Scientist: The target is a predicted acetyltransferase from Bacillota: MELRKINLQDVEAQWEYTTNLPEDENGLTNSYHGVSFDEYKEKVLPKQISHENPVDMPDWFVPETYYYLWDEDKLIGEFRIRHHLTDALREGAGHIGYSISKEYRGKGYGTEGLRLTLLKAKEIVPEDEIYLRVNKNNIASQKVMLNNGAYKVGEDDEHLFMRILKR

The starting nanobody, numbered sequentially, is: EVQLLESGGGEVQPGGSLRLSCAASGFTLSSYTMHWYRQAPGKQREWVSTIFYGGITYYAESVKGRFTISRDNAKNTLYLQMSSLRAEDTAVYYCARSNDFPYDIDVWGQGTLVTVKP

Colleague: All structures and binding effects here are computed predictions, not experimental measurements.

Scientist: What happens with binder threonine 28 to asparagine? This CDR1 threonine packs against target Glu158 and hydrogen bonds to it.

Colleague: The edit is predicted to be harmless but no improvement, so the starting design remains the current lead. Asn28 only grazes Glu158. Binder Ser31 gains a hydrogen bond to that glutamate as binder Tyr32 loses one, which may partly compensate.

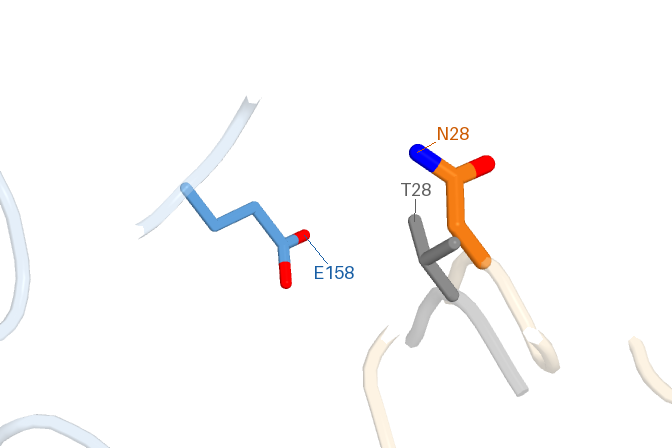
Threonine 28 to asparagine, with the old side chain gray, the new one orange and target Glu158 blue. Dashes in these pictures mark polar contacts in a single prediction; some don't hold up in repeat predictions, and the text doesn't count them.

Scientist: What about phenylalanine 101 to tryptophan with tyrosine 103 to valine, in CDR3? Phe101 contacts target Glu64, Arg80, Arg82 and Gly97, while Tyr103 meets target Lys47, Met57 and Phe61.

Colleague: Together they are predicted to be helpful, and this variant becomes the current lead. Trp101 keeps the same partners, and Val103 rests on target Trp60 and Phe61. Binder Thr50 gains a hydrogen bond to Trp60, and binder Lys64 a salt bridge to target Asp59. Compact valine may suit that aromatic patch, but neither edit can be credited alone.

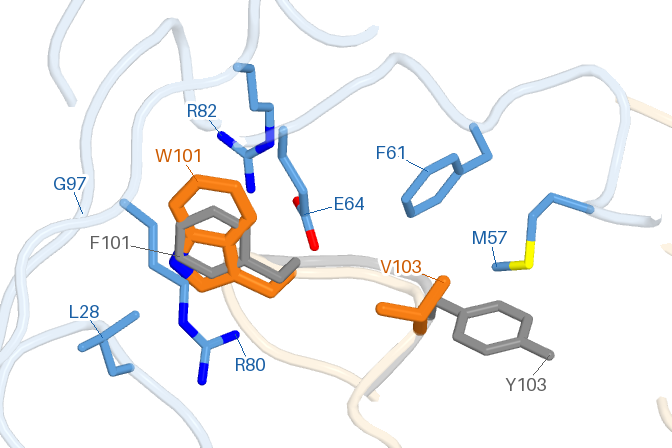
Phenylalanine 101 to tryptophan and tyrosine 103 to valine, with target Met57, Phe61, Glu64, Arg80 and Arg82.

Scientist: And tryptophan 101 to glutamate with aspartate 104 to proline? The tryptophan lies against target Glu64, Arg80 and Arg82, and the aspartate forms a salt bridge with Arg80.

Colleague: That pair is predicted to be harmful, and no reliable binding pose emerges. Proline removes a charge and restricts the backbone, while glutamate might repel Glu64. Either could be responsible.

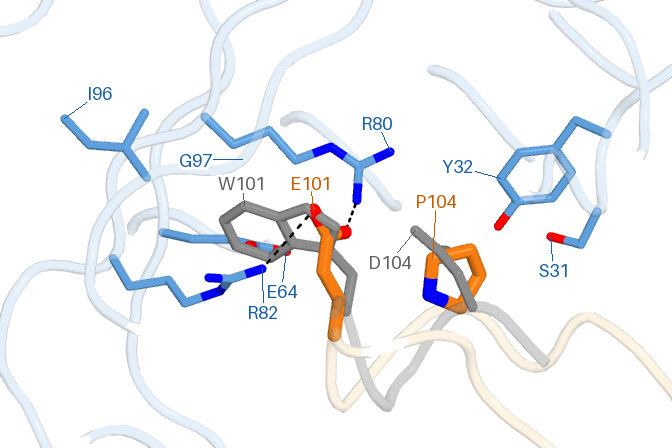
Tryptophan 101 to glutamate and aspartate 104 to proline, with target Glu64, Arg80 and Arg82.

Scientist: Starting from those same tryptophan contacts, what does tryptophan 101 to serine do?

Colleague: It comes out as harmless in the predictions, and the current lead stays. Ser101 hydrogen bonds to target Arg80, and binder Tyr53 to target Arg133, while binder Thr50 loses target Trp60. Polar contacts may offset the lost packing.

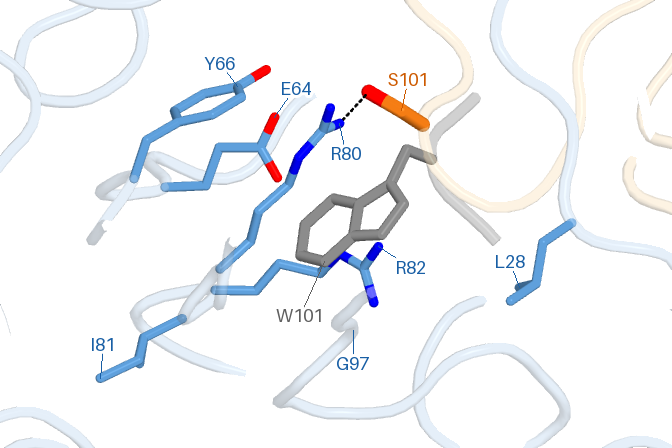
Tryptophan 101 to serine, with target Glu64, Arg80 and Arg82.

Scientist: Suppose aspartate 100 to tyrosine accompanies aspartate 104 to proline. These CDR3 aspartates pair with target Arg133 and Arg80, respectively.

Colleague: The predicted effect is very harmful, with the binder's placement uncertain. Removing both acids from an arginine-rich surface is a plausible cause, although the proline could also distort the loop.

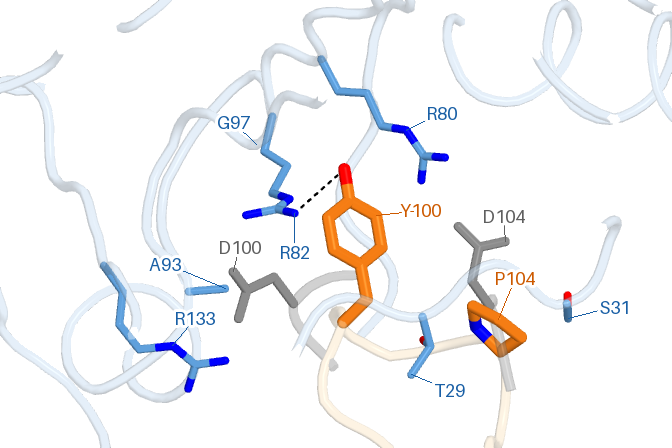
Aspartate 100 to tyrosine and aspartate 104 to proline, with target Arg80, Arg82 and Arg133.

Scientist: In CDR2, Ile56 sits against target Asp87 and Ala88. How does isoleucine 56 to leucine fare?

Colleague: It is predicted to be harmful. There is no dependable pose to explain why, but isoleucine's branching may fit this helical surface better.

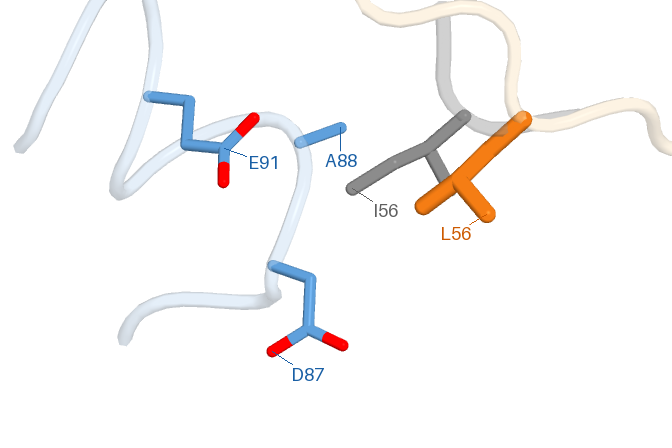
Isoleucine 56 to leucine, with target Asp87, Ala88 and Glu91.

Scientist: What about threonine 50 to tryptophan? This CDR2 threonine touches target Trp60 and hydrogen bonds to it.

Colleague: Very harmful, by prediction, and the complex is poorly defined. The Ser101 variant loses those contacts harmlessly, so crowding by the large ring seems likelier than the missing bond.

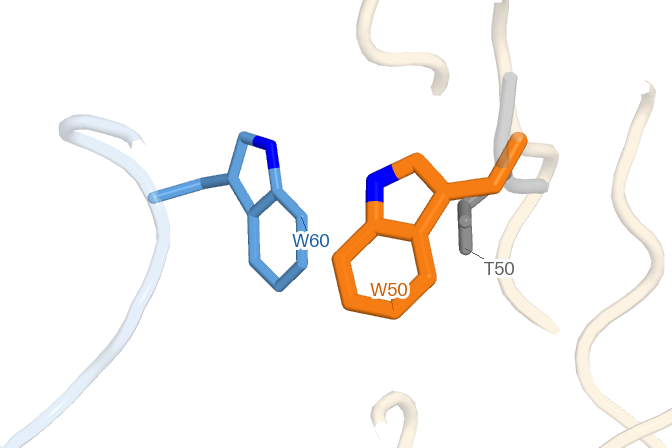
Threonine 50 to tryptophan, with target Trp60.

Scientist: Binder Phe52 rests on target Trp60 and Ala88. What follows from phenylalanine 52 to isoleucine?

Colleague: This edit is predicted to be strongly harmful, leaving no trustworthy pose. Isoleucine is still hydrophobic, but probably cannot replace a flat ring against Trp60.

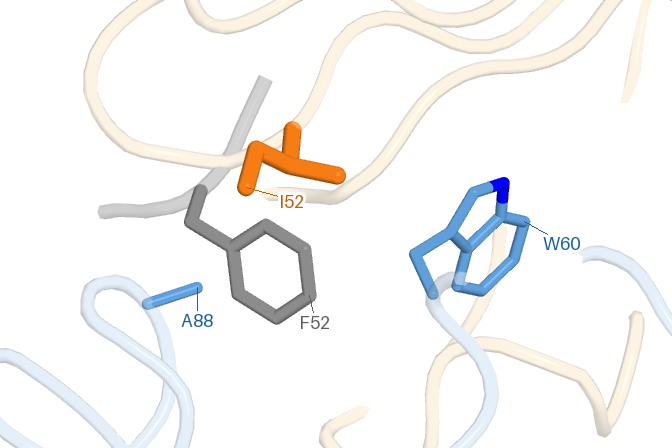
Phenylalanine 52 to isoleucine, with target Trp60 and Ala88.

Scientist: And tyrosine 58 to tryptophan? That CDR2 tyrosine also leans on target Trp60.

Colleague: The prediction is that it is harmful. Its new contacts are unresolved, though the larger ring may fit poorly there.

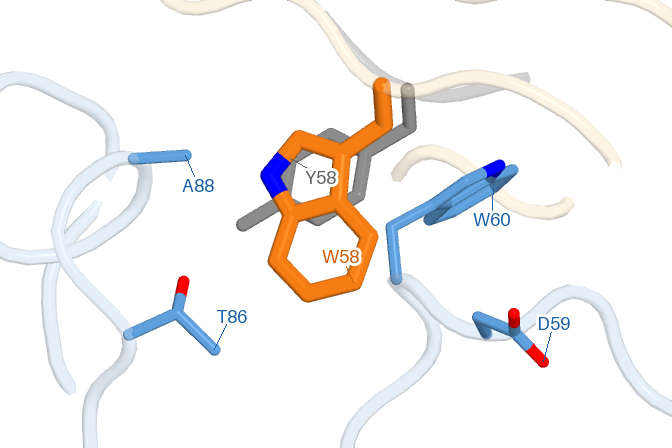
Tyrosine 58 to tryptophan, with target Asp59, Trp60 and Ala88.

Scientist: How about phenylalanine 52 to tryptophan, where the binder meets target Trp60 and Ala88?

Colleague: It is predicted to be very harmful, with no convincing placement. Taken with the isoleucine result, this suggests that the site needs phenylalanine's particular size and shape.

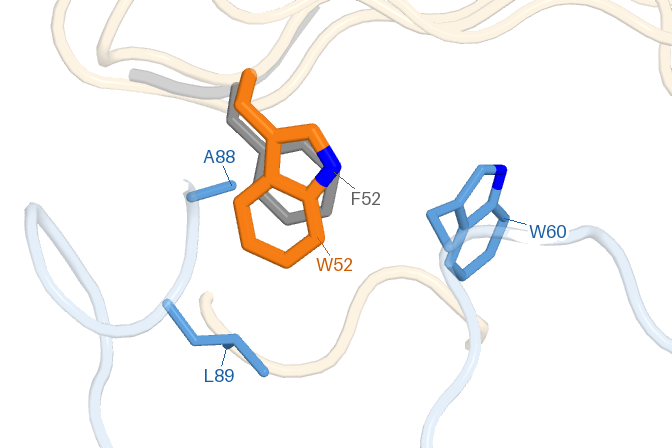
Phenylalanine 52 to tryptophan, with target Trp60, Ala88 and Leu89.

Scientist: What does tryptophan 101 to glutamine do, replacing the ring against target Glu64, Arg80, Arg82 and Gly97?

Colleague: Predictions rate it harmless, without displacing the current lead. Gln101 contacts target Phe61 and Val62, hydrogen bonding to the latter's backbone. Binder Val103 and Asp104 gain hydrogen bonds to target Lys47 and Tyr32, while binder Thr50 and Lys64 lose their partners. The gains and losses appear to balance.

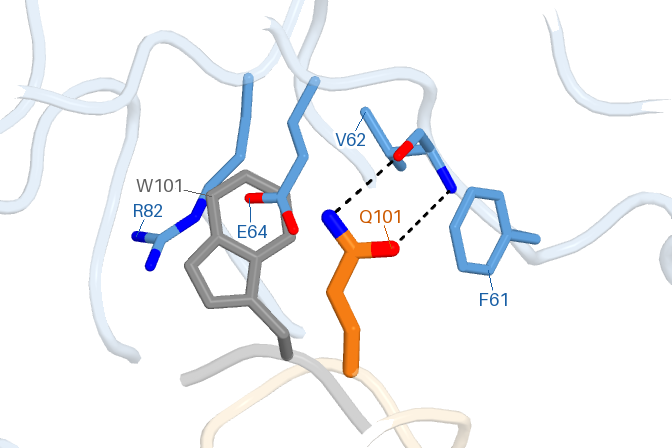
Tryptophan 101 to glutamine, with the old binder laid onto the new pose beside target Phe61, Val62, Glu64 and Arg82.

Scientist: And tyrosine 32 to histidine with tryptophan 101 to alanine? Binder Tyr32 just brushes target Glu158, and Trp101 has the packing around target Arg80 and Arg82.

Colleague: This combination is predicted to be harmful, and its pose is uncertain. Alanine offers neither a ring's packing nor the side-chain hydrogen bonds of serine or glutamine, which may matter, but the histidine could contribute too.

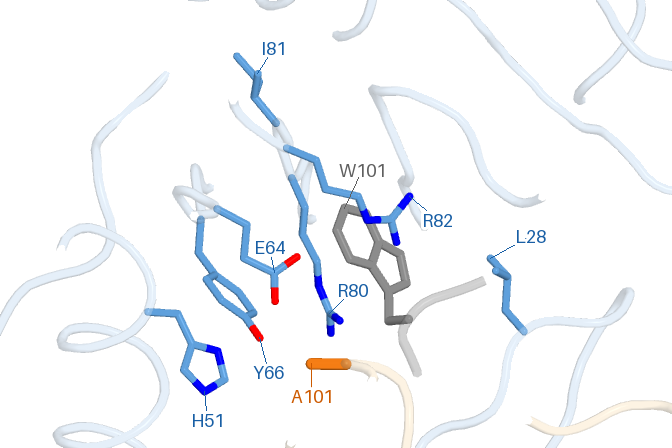
Tryptophan 101 to alanine, with target Glu64, Arg80 and Arg82.

Scientist: In CDR2, Tyr53 lies against target Glu91, Gly92 and Arg133. What about tyrosine 53 to arginine?

Colleague: That is predicted to be helpful, and the variant becomes the current lead. The pose shifts, and Arg53 forms a salt bridge with target Glu158, which probably outweighs its closeness to the positive Arg133. Binder Trp47 gains contact with target Asp59, while binder Lys64 loses its salt bridge and Asp100 its backbone bond to target Arg82.

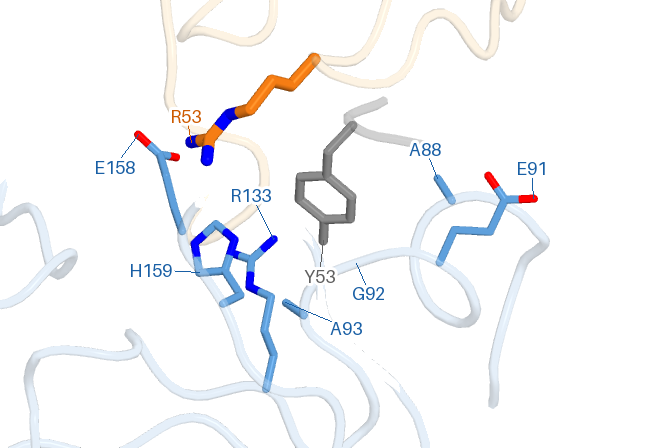
Tyrosine 53 to arginine, with target Glu91, Arg133 and Glu158.

Scientist: What happens with proline 102 to serine? This CDR3 proline makes only glancing contact with target Thr29 and Arg80.

Colleague: The edit is predicted to be very helpful and joins the current lead. Ser102 hardly reaches target Trp60, so its own contacts don't explain the gain. However, binder Trp101 adds packing on target Val62, and binder Val103 on target Met57 and Pro58. Releasing proline's constraint may let these neighbours settle better.

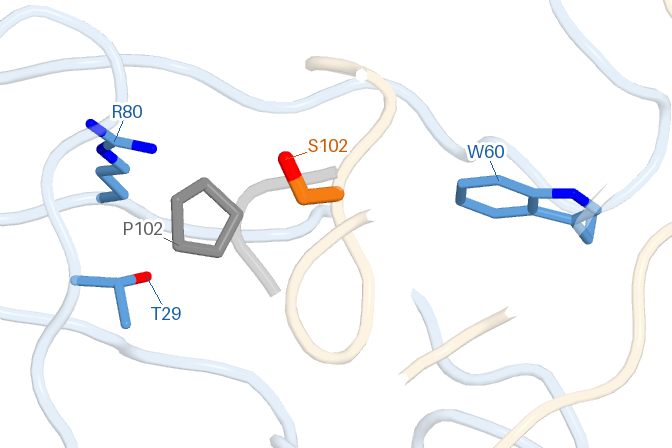
Proline 102 to serine, with target Thr29, Trp60 and Arg80.

Scientist: And arginine 53 to glycine with valine 103 to tyrosine? Arg53 pairs with target Glu158, and Val103 nestles against target Met57, Pro58, Trp60 and Phe61.

Colleague: Together they are predicted to be harmful, so the current lead stands. The pose shifts, and Gly53 makes no lasting contact. Tyr103 keeps Trp60 and Phe61 but trades Met57 and Pro58 for target Glu64 and Arg82, while binder Trp101 loses Trp60 and Phe61. The missing salt bridge, the rearranged packing or both could account for it.

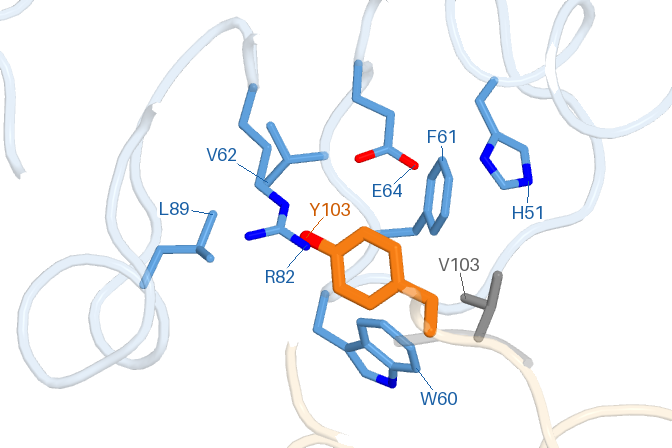
Valine 103 to tyrosine, with target Trp60, Phe61, Glu64 and Arg82.

Scientist: Which design is best overall?

Colleague: The one carrying tyrosine 53 to arginine, phenylalanine 101 to tryptophan, proline 102 to serine and tyrosine 103 to valine. It is predicted to be far better than the start, with a confidently modelled interface: EVQLLESGGGEVQPGGSLRLSCAASGFTLSSYTMHWYRQAPGKQREWVSTIFRGGITYYAESVKGRFTISRDNAKNTLYLQMSSLRAEDTAVYYCARSNDWSVDIDVWGQGTLVTVKP

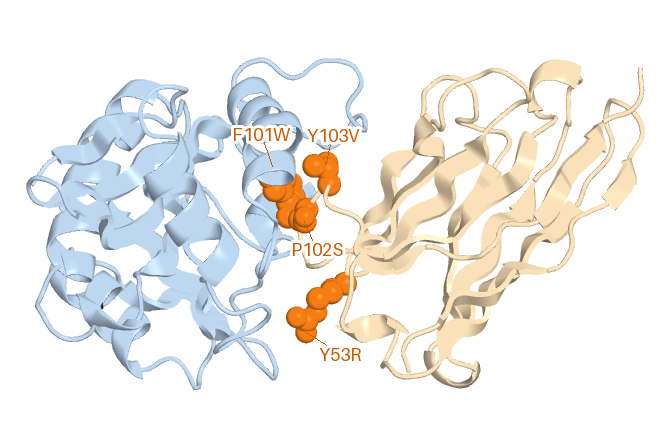
The final complex, with the target pale blue, the binder pale orange and side chains that differ from the start as orange spheres.

Scientist: What does this target want from a binder?

Colleague: The predictions favor close packing around target Trp60, supplied by binder Trp47, Thr50, Phe52, Tyr58, Trp101 and Val103. In CDR2 they prefer a small residue at 50, phenylalanine at 52, isoleucine at 56 and tyrosine at 58. In CDR3 they favor serine over proline at 102, and possibly a compact hydrophobic residue at 103. Position 101 tolerates serine or glutamine, at least in an earlier lead.

Around that core, the favored design matches charges: binder Arg53 with target Glu158, binder Asp100 with target Arg133, and binder Asp104 with target Lys47. The predictions argue against tryptophan at binder positions 50, 52 or 58, isoleucine at 52, leucine at 56, and combinations that put proline at 104.